# An antibody Fv against a Desulfovibrionaceae phosphotransferase

The binder covers a patch where one helix ends, a short turn follows and another helix begins, with a tyrosine-bearing loop alongside. This surface belongs to a phosphotransferase from Desulfovibrionaceae. All structures and binding outcomes here are computed, not measured.

Target sequence: MATLDEKIAELNRKYAAALGGRVAEIEAHLKAYESGGTANDLEKLYKAAHAVAGSARTFGLPEVTLKAKELELAARDYSDTKILHEKLSALKDCISS

Starting Fv: VH: QVQLQESGPGLVKPSETLSLTCTVSGFSVSDPFWHWVRQAPGKGLEWLGVIVSGETTHYNTPFTSRLTISVDTSKNQFSLKLSSVTAADTAVYYCARLTVGDPDHWGQGTLVTVSS VL: EIVLTQSPDFQSVTPKEKVTITCRASQSVIIYLHWYQQKPDQSPKLLIKHASTLMSGIPSRFSGSGSGTDFTLTINSLEAEDAATYYCQQTLENPFTFGQGTKLEIK

This is the structural model for those sequences.
Amino acid sequence: MATLDEKIAELNRKYAAALGGRVAEIEAHLKAYESGGTANDLEKLYKAAHAVAGSARTFGLPEVTLKAKELELAARDYSDTKILHEKLSALKDCISS
Amino acid sequence: QVQLQESGPGLVKPSETLSLTCTVSGFSVSDPFWHWVRQAPGKGLEWLGVIVSGETTHYNTPFTSRLTISVDTSKNQFSLKLSSVTAADTAVYYCARLTVGDPDHWGQGTLVTVSS
Amino acid sequence: EIVLTQSPDFQSVTPKEKVTITCRASQSVIIYLHWYQQKPDQSPKLLIKHASTLMSGIPSRFSGSGSGTDFTLTINSLEAEDAATYYCQQTLENPFTFGQGTKLEIK
């Protein structure tokens, strides 16, 4: 019978596989913000980063949580697009490792 | 400190093209979000458009067929061209950088009069 | 496009009085509404960004409030130097738009 630990590990693998798609959504919102320059585009970016930070915390991924939160805060501080790209790159790096 | 300064002819004949340049200092024009805003005498502020990342532009609907905004990175400038002008295009023209987080960088404005 | 409607269009005010200017958006702009002051022959000067954030160097008698569609600029105890035209502006979406302006004069 699958143990509770084995079931939790399977859920974590499914979340990790979905995480690439969530980060791709964040990247698409950053590109939209760079193309439109509006608060609507930036709102979508920070909401997507906030969602990743929250779910990453739930699944016990502290580096993903930290980097997603840093990106969320940079968006809320209306940071320059160069800073947003730095934070996104850091998030992508910690997911791919 | 970001500074913006408009320059160009103050008088333009009807049917001709209005051409203005904004010189940027303290910031690179290769970064995005460079705007043009105008104000007819005694009237309110009218947003004309923005250039984002050198080639991507958004123009206010009435101007989509007549307005061109462009960037010259070698001179750290961005420009406005408004074709087929009439007296209704007489206004003070402002260049600006109006990002979501920092909507407070304006040039001093330059009056352009459209008259025969 | 988002239309911003200011009220009143103009107002003549006695010094020391409280002045309230409103801006209504045709659809929600969340908090992405800014207030500018413009004196004759000058560029617009940003007073308040993001509905309520007072810019550095702006007197504390200025304040902003609201979110969504209804916004207010308040001048507590008007000074003579506050005679100007005031504009609201939204940056939620393109095209960026301004209110039609509110002209304040001193009685």
């Amino acid at each position: 019978m699958a143990t509770l630990d084995e079931k939790i590990a399977e859920l974590n693998r499914k979340y990790a596989a979905a995480l690439g798609g969530r980060v791709a959504e964040i990247e698409a919102h950053l590109k939209a913000y760079e193309s439109g320059g509006t608060a609507n585009d930036l709102e979508k970016l920070y909401k997507a980063a906030h969602a990743v930070a929250g779910s990453a915390r739930t699944f016990g991924l502290p580096e993903v949580t930290l980097k997603a939160k840093e990106l969320e805060l940079a968006a809320r501080d209306y940071s320059d697009t160069k800073i947003l790209h730095e934070k996104l790159s850091a998030l992508k790096d910690c997911i791919s490792s | 400190q970001v500074q913006l300064q408009e320059s160009g002819p103050g008088l333009v004949k009807p049917s001709e093209t209005l051409s203005l340049t904004c010189t940027v200092s303290g910031f690179s024009v290769s970064d995005p979000f460079w705007h043009w805003v105008r104000q007819a005498p005694g009237k309110g502020l009218e947003w004309l458009g923005v250039i984002v990342s050198g080639e991507t532009t958004h123009y206010n609907t009435p101007f989509t067929s007549r307005l061109t905004i462009s960037v010259d990175t070698s001179k750290n400038q961005f420009s406005l061209k408004l074709s087929s002008v009439t007296a209704a295009d007489t206004a003070v023209y402002y260049c600006a950088r109006l990002t979501v987080g920092d909507p407070d960088h304006w040039g001093q404005g330059t009056l352009v009069t459209v008259s025969s | 496009e988002i239309v911003l409607t200011q009220s009143p269009d103009f107002q003549s005010v006695t010094p020391k009085e409280k002045v309230t200017i409103t801006c209504r958006a045709s659809q929600s702009v969340i908090i992405y509404l800014h207030w500018y002051q413009q004196k004759p022959d000058q560029s617009p000067k940003l007073l308040i960004k993001h509905a309520s954030t007072l810019m550095s160097g702006i007197p504390s008698r200025f304040s902003g409030s609201g979110s969504g569609t209804d916004f207010t600029l308040t001048i507590n105890s008007l000074e003579a130097e506050d005679a100007a035209t005031y504009y609201c502006q939204q940056t939620l979406e393109n095209p960026f738009t301004f209110g039609q302006g509110t002209k304040l004069e001193i009685k």

HC and LC mark the binder's heavy and light chains. Numbering is sequential along each chain and follows no antibody scheme.

## HC CDR1 and the light-chain loops

Problem 1. Is HC D31I+P32H worth making in the starting design?

Solution. Probably not; binding is predicted to fall sharply. HC Asp31 forms a salt bridge with target Lys82 while lying near the like-charged Asp80, and HC Pro32 grazes target Thr81. The mutant cannot be placed reliably on the target. Replacing proline may alter the loop's shape, but the two mutations cannot be judged separately.

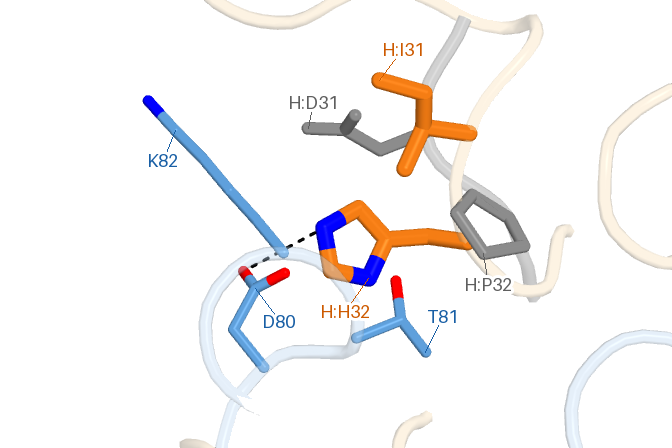
HC D31I+P32H near target Asp80, Thr81 and Lys82, with old side chains gray, new ones orange and target residues blue. Here and below, any dashes link polar atoms that lie close in one sampled model; some don't hold up in repeat predictions, and the text doesn't count them.

Problem 2. Could you say whether LC T91N is favourable for binding?

Solution. It is predicted to be neutral, so the starting design stays. Either residue hydrogen-bonds to target Ala39 backbone to backbone, which may explain the tolerance. Contacts shift elsewhere, and the salt bridge from HC Asp31 to target Lys82 disappears without evident net cost.

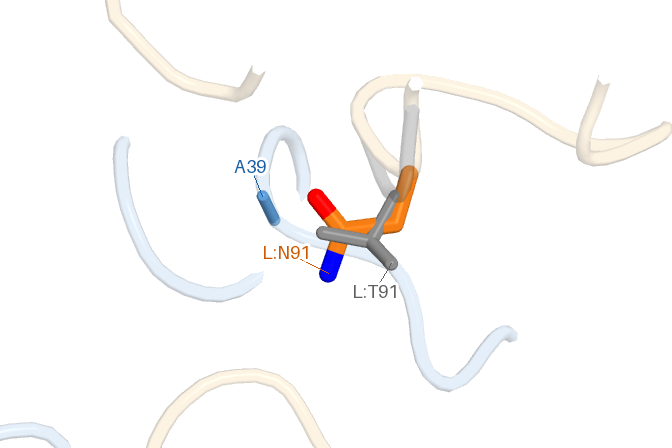
LC T91N beside target Ala39.

Problem 3. What is the binding outcome of LC I31F+H50M?

Solution. A large predicted reduction. LC His50 rests against target Tyr78, which LC Ile31 only brushes, and the mutant has no dependable modelled position. Losing a ring against the tyrosine or crowding it with phenylalanine could each be responsible.

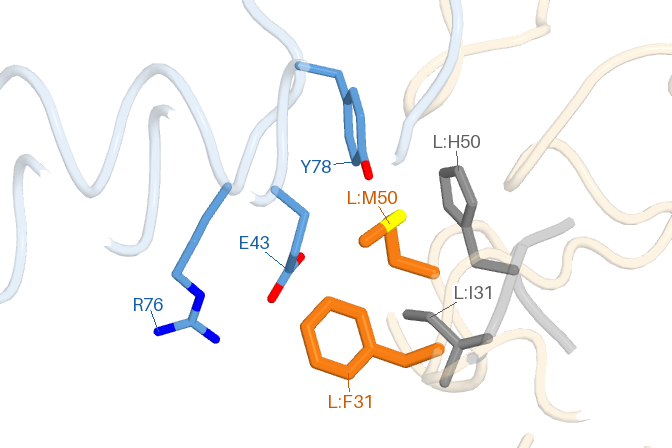
LC I31F+H50M with target Glu43, Arg76 and Tyr78.

Problem 4. Is HC D31S + LC E93D worth making?

Solution. Probably not; binding is expected to fall. Serine removes the HC charge near target Asp80 and Lys82, while aspartate shortens an LC side chain that scarcely reaches target Thr38. No trustworthy arrangement of the mutant complex emerges, so the contacts leave the decline unexplained.

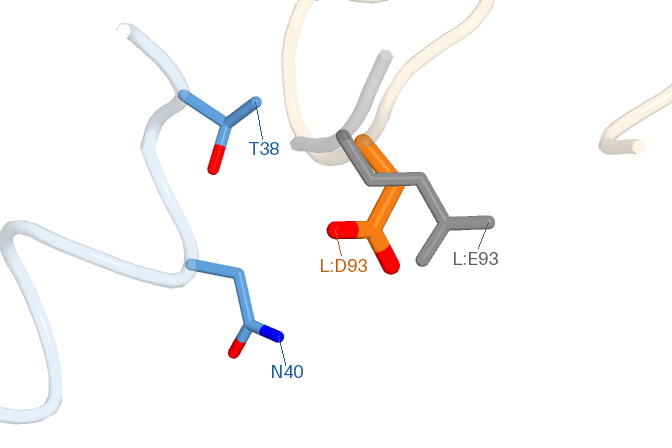
LC E93D near target Thr38 and Asn40.

## Around target Tyr78

Problem 5. Would LC Y32I be a favourable change?

Solution. No, it is predicted to be strongly unfavourable. LC Tyr32 lies against target Ala39, Glu43 and Tyr78 and hydrogen-bonds to Glu43. With isoleucine, the binder's placement becomes uncertain, plausibly because this shorter side chain offers neither a broad ring nor a hydroxyl.

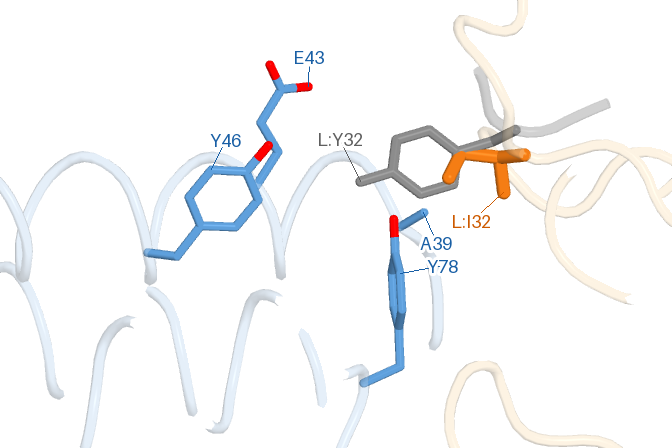
LC Y32I among target Ala39, Glu43, Tyr46 and Tyr78.

Problem 6. What does HC G101K do to binding?

Solution. A large improvement is predicted, making this the best design so far. In HC CDR3, Gly101 hardly meets target Tyr78, whereas lysine packs against it, probably using its long hydrocarbon stem to cover the ring. HC Thr56 also gains contact with target Ser35. The gain comes despite HC Asp31 losing its salt bridge and HC Phe33 leaving target Thr81.

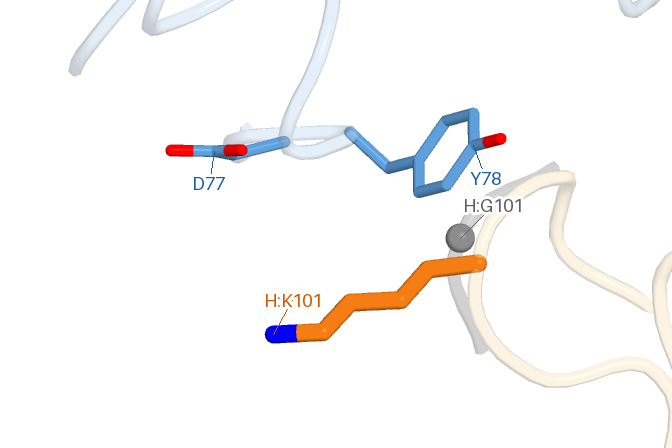
HC G101K beside target Asp77 and Tyr78.

## The turn and the helix that follows

Problem 7. With HC Lys101 carried forward, is LC N94S worth adding?

Solution. Probably not; weaker binding is predicted. LC Asn94 hydrogen-bonds to the backbone of target Gly36 and sits against Thr38. Serine keeps only a faint touch on Thr38, suggesting that it is too short to reach the same backbone group.

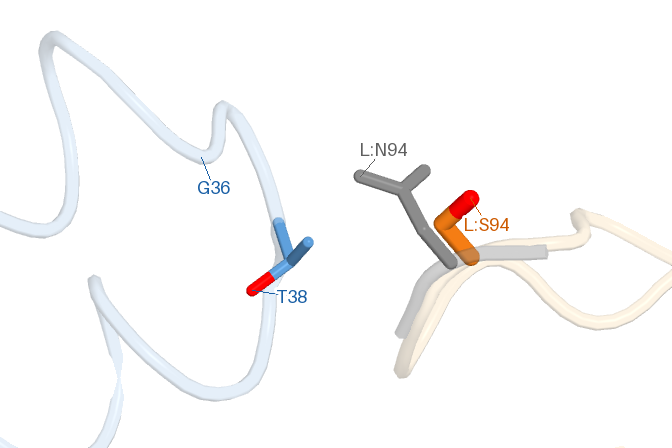
LC N94S with target Gly36 and Thr38.

Problem 8. Is LC I30Y+Y32V favourable for binding?

Solution. No, the prediction is strongly unfavourable. Both original residues contact target Glu43, with LC Tyr32 also reaching Ala39 and Tyr78, and the mutant finds no convincing fit. Since replacing that tyrosine alone is damaging in trial 5, its loss is the likely cause, although LC I30Y may contribute.

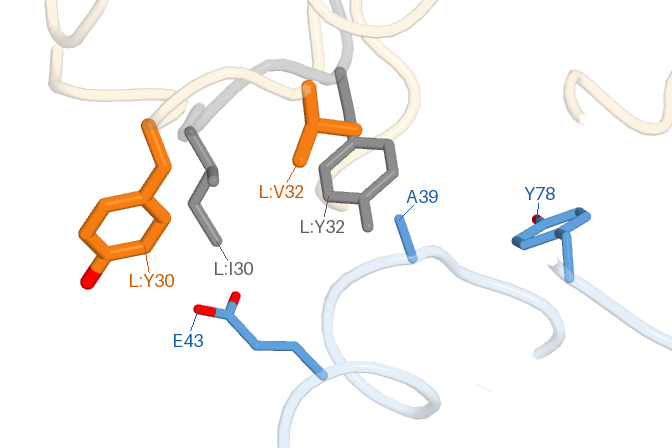
LC I30Y+Y32V facing target Ala39, Glu43 and Tyr78.

Problem 9. What is the binding outcome of HC F33Q + LC L92F?

Solution. A predicted improvement, and both mutations join the best design so far. HC Gln33 keeps phenylalanine's contact with target Gly37 and adds a hydrogen bond to its backbone; an amide suits the exposed peptide groups of a turn. LC Phe92 covers target Ala39 and Asn40 as leucine does, though its backbone bond to Ala39 is lost.

Elsewhere, HC Ser53 gains a bond to the backbone of target Glu34, HC Val52 meets target Gly36, and HC Val100 leaves target Leu42. Neither mutation can take the credit alone.

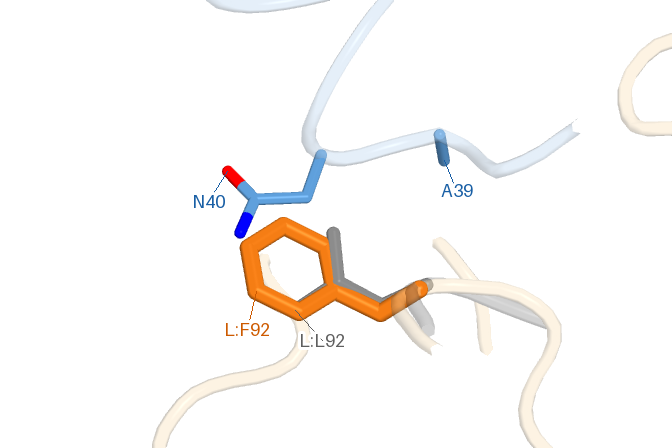
LC L92F beside target Ala39 and Asn40.

## The acidic flanks at target Glu34 and Glu43

Problem 10. Is HC S53K worth making?

Solution. Not for binding; no change is expected, and serine stays. Lysine packs against target Glu34, forms a salt bridge with it and hydrogen-bonds to Thr81. However, serine's bond to the Glu34 backbone disappears, as does the contact of HC Val52 with target Gly36. The gains and losses may cancel.

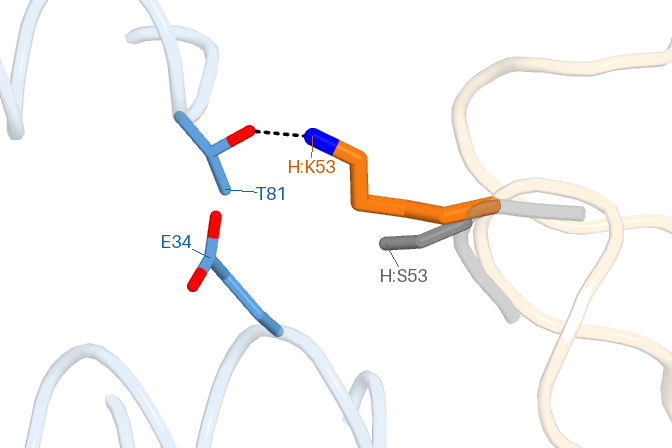
HC S53K with target Glu34 and Thr81.

Problem 11. Could you say whether LC I30H is favourable?

Solution. It is predicted to be neither favourable nor harmful, and is not kept. Histidine preserves isoleucine's packing against target Glu43 and adds a hydrogen bond. That bond may merely replace one that glutamate would make with water.

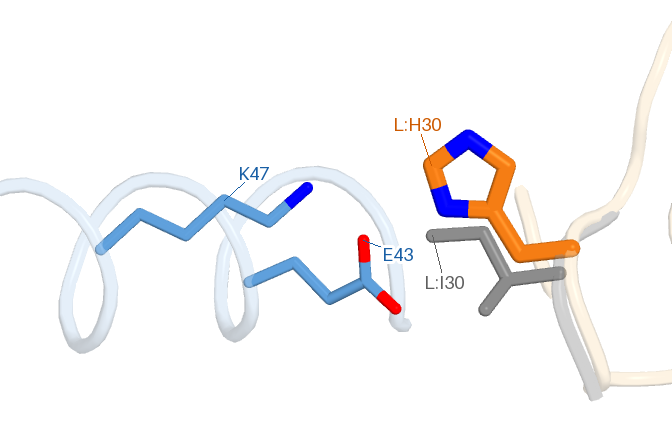
LC I30H near target Glu43 and Lys47.

Problem 12. What happens to binding with HC V52G + LC T91N?

Solution. It is predicted to improve, and this becomes the best design so far. HC Val52 presses on target Ser35 and Gly36, whereas glycine only skims Glu34 and Ser35. HC Ser53 now packs against target Glu34 and bonds to it backbone to backbone. HC Gln33 moves its hydrogen bond from the backbone of target Gly37 to that of Glu34, and HC Thr56 loses its packing against Ser35.

LC Asn91 keeps the backbone bond to target Ala39. Because LC T91N alone is neutral in trial 2, albeit in an earlier design, glycine is the likelier contributor. Removing valine's bulk may let the HC loop settle closer to the helix end.

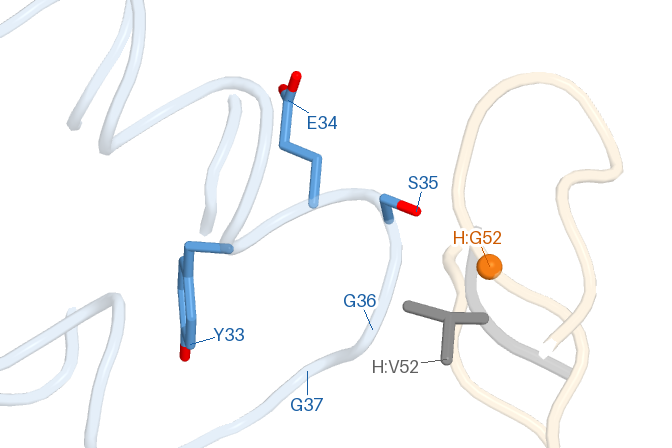
HC V52G beside the target stretch from Tyr33 to Gly37.

Problem 13. Is HC S53D+K101R worth adding?

Solution. Not for binding; the prediction is about the same, and the pair is left out. HC Asp53 retains serine's backbone bond and packing with target Glu34, while bringing like charges together. HC Arg101 lies against target Tyr78 as lysine does. The preserved contacts may explain the result, though opposing effects could be hidden.

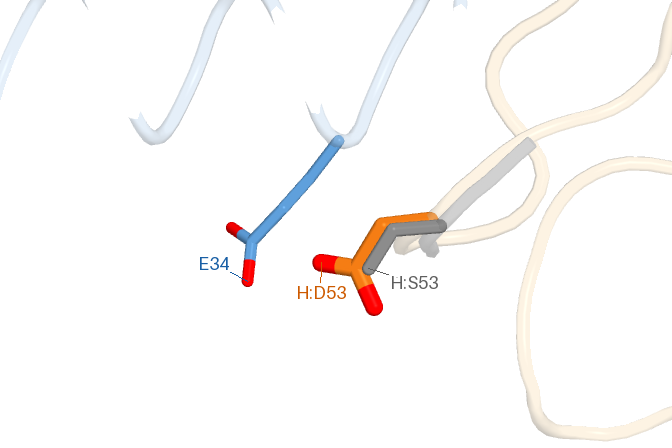
HC S53D next to target Glu34.

Problem 14. Would HC S53N be favourable?

Solution. It is computed to be neutral, so serine remains. Asparagine makes the same backbone bond and packing contact with target Glu34. A bond made through the main chain probably leaves some freedom in the choice of side chain.

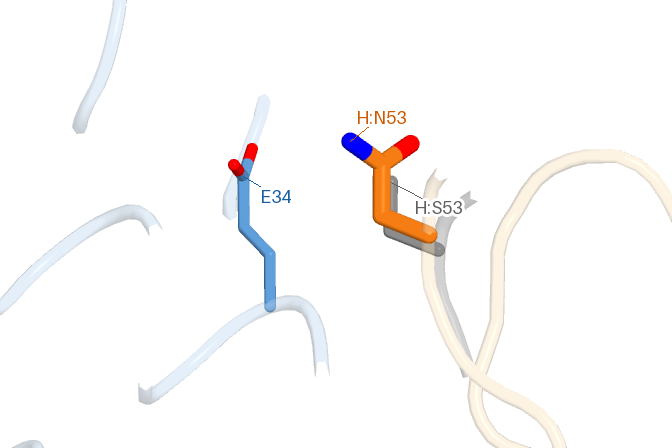
HC S53N next to target Glu34.

Problem 15. What is the binding outcome of LC I30K?

Solution. No meaningful shift is predicted, and isoleucine stays. Lysine maintains the packing against target Glu43 and adds a salt bridge, but also approaches the positive target Lys47. Repulsion and the cost of shedding water may offset the attraction.

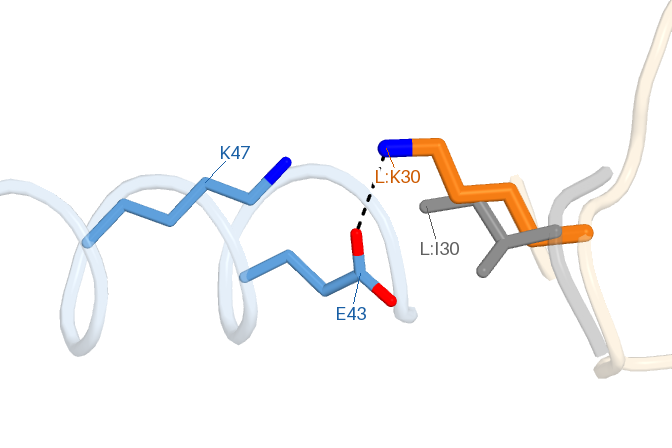
LC I30K with target Glu43 and Lys47.

## The whole interface

The best design overall comes from trial 12 and carries HC F33Q+V52G+G101K and LC T91N+L92F. It is predicted to bind far better than the start.

Its sequence: VH: QVQLQESGPGLVKPSETLSLTCTVSGFSVSDPQWHWVRQAPGKGLEWLGVIGSGETTHYNTPFTSRLTISVDTSKNQFSLKLSSVTAADTAVYYCARLTVKDPDHWGQGTLVTVSS VL: EIVLTQSPDFQSVTPKEKVTITCRASQSVIIYLHWYQQKPDQSPKLLIKHASTLMSGIPSRFSGSGSGTDFTLTINSLEAEDAATYYCQQNFENPFTFGQGTKLEIK

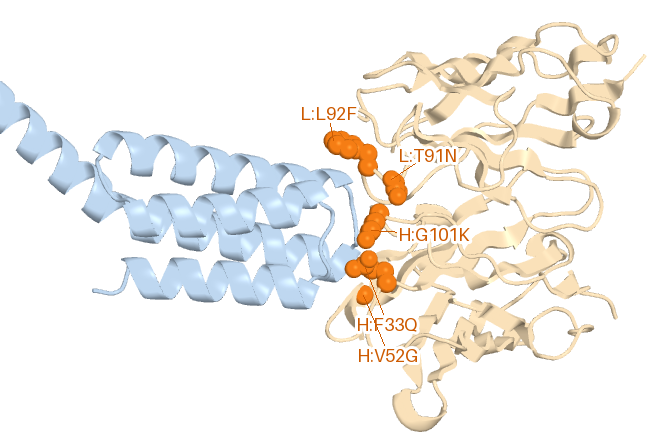
The whole final complex, with the target pale blue, the binder pale orange and side chains that differ from the start as orange spheres.

Around target Tyr78, the predictions favour an enclosure formed by HC Val100, LC His50, LC Tyr32 and a long side chain at HC 101. Lysine there gives the clearest predicted gain, and arginine appears tolerated. LC 32 is best kept as tyrosine, which also reaches target Ala39 and Glu43.

From target Glu34 to Asn40, they favour hydrogen bonds to the backbone. These come from amide side chains at HC 33 and LC 94 and from the main chain at HC 53, LC 91 and LC 92. Glycine at HC 52 probably makes room, while phenylalanine at LC 92 supplies packing, though both, like HC Gln33, are tested only in pairs.

The predictions argue against branched aliphatic residues at LC 32, shortening LC Asn94 to serine, and the pairs HC D31I+P32H, LC I31F+H50M and HC D31S + LC E93D. New salt bridges to target Glu34 or Glu43 bring no predicted benefit, so this surface appears to reward close packing and backbone recognition more than added charge pairs.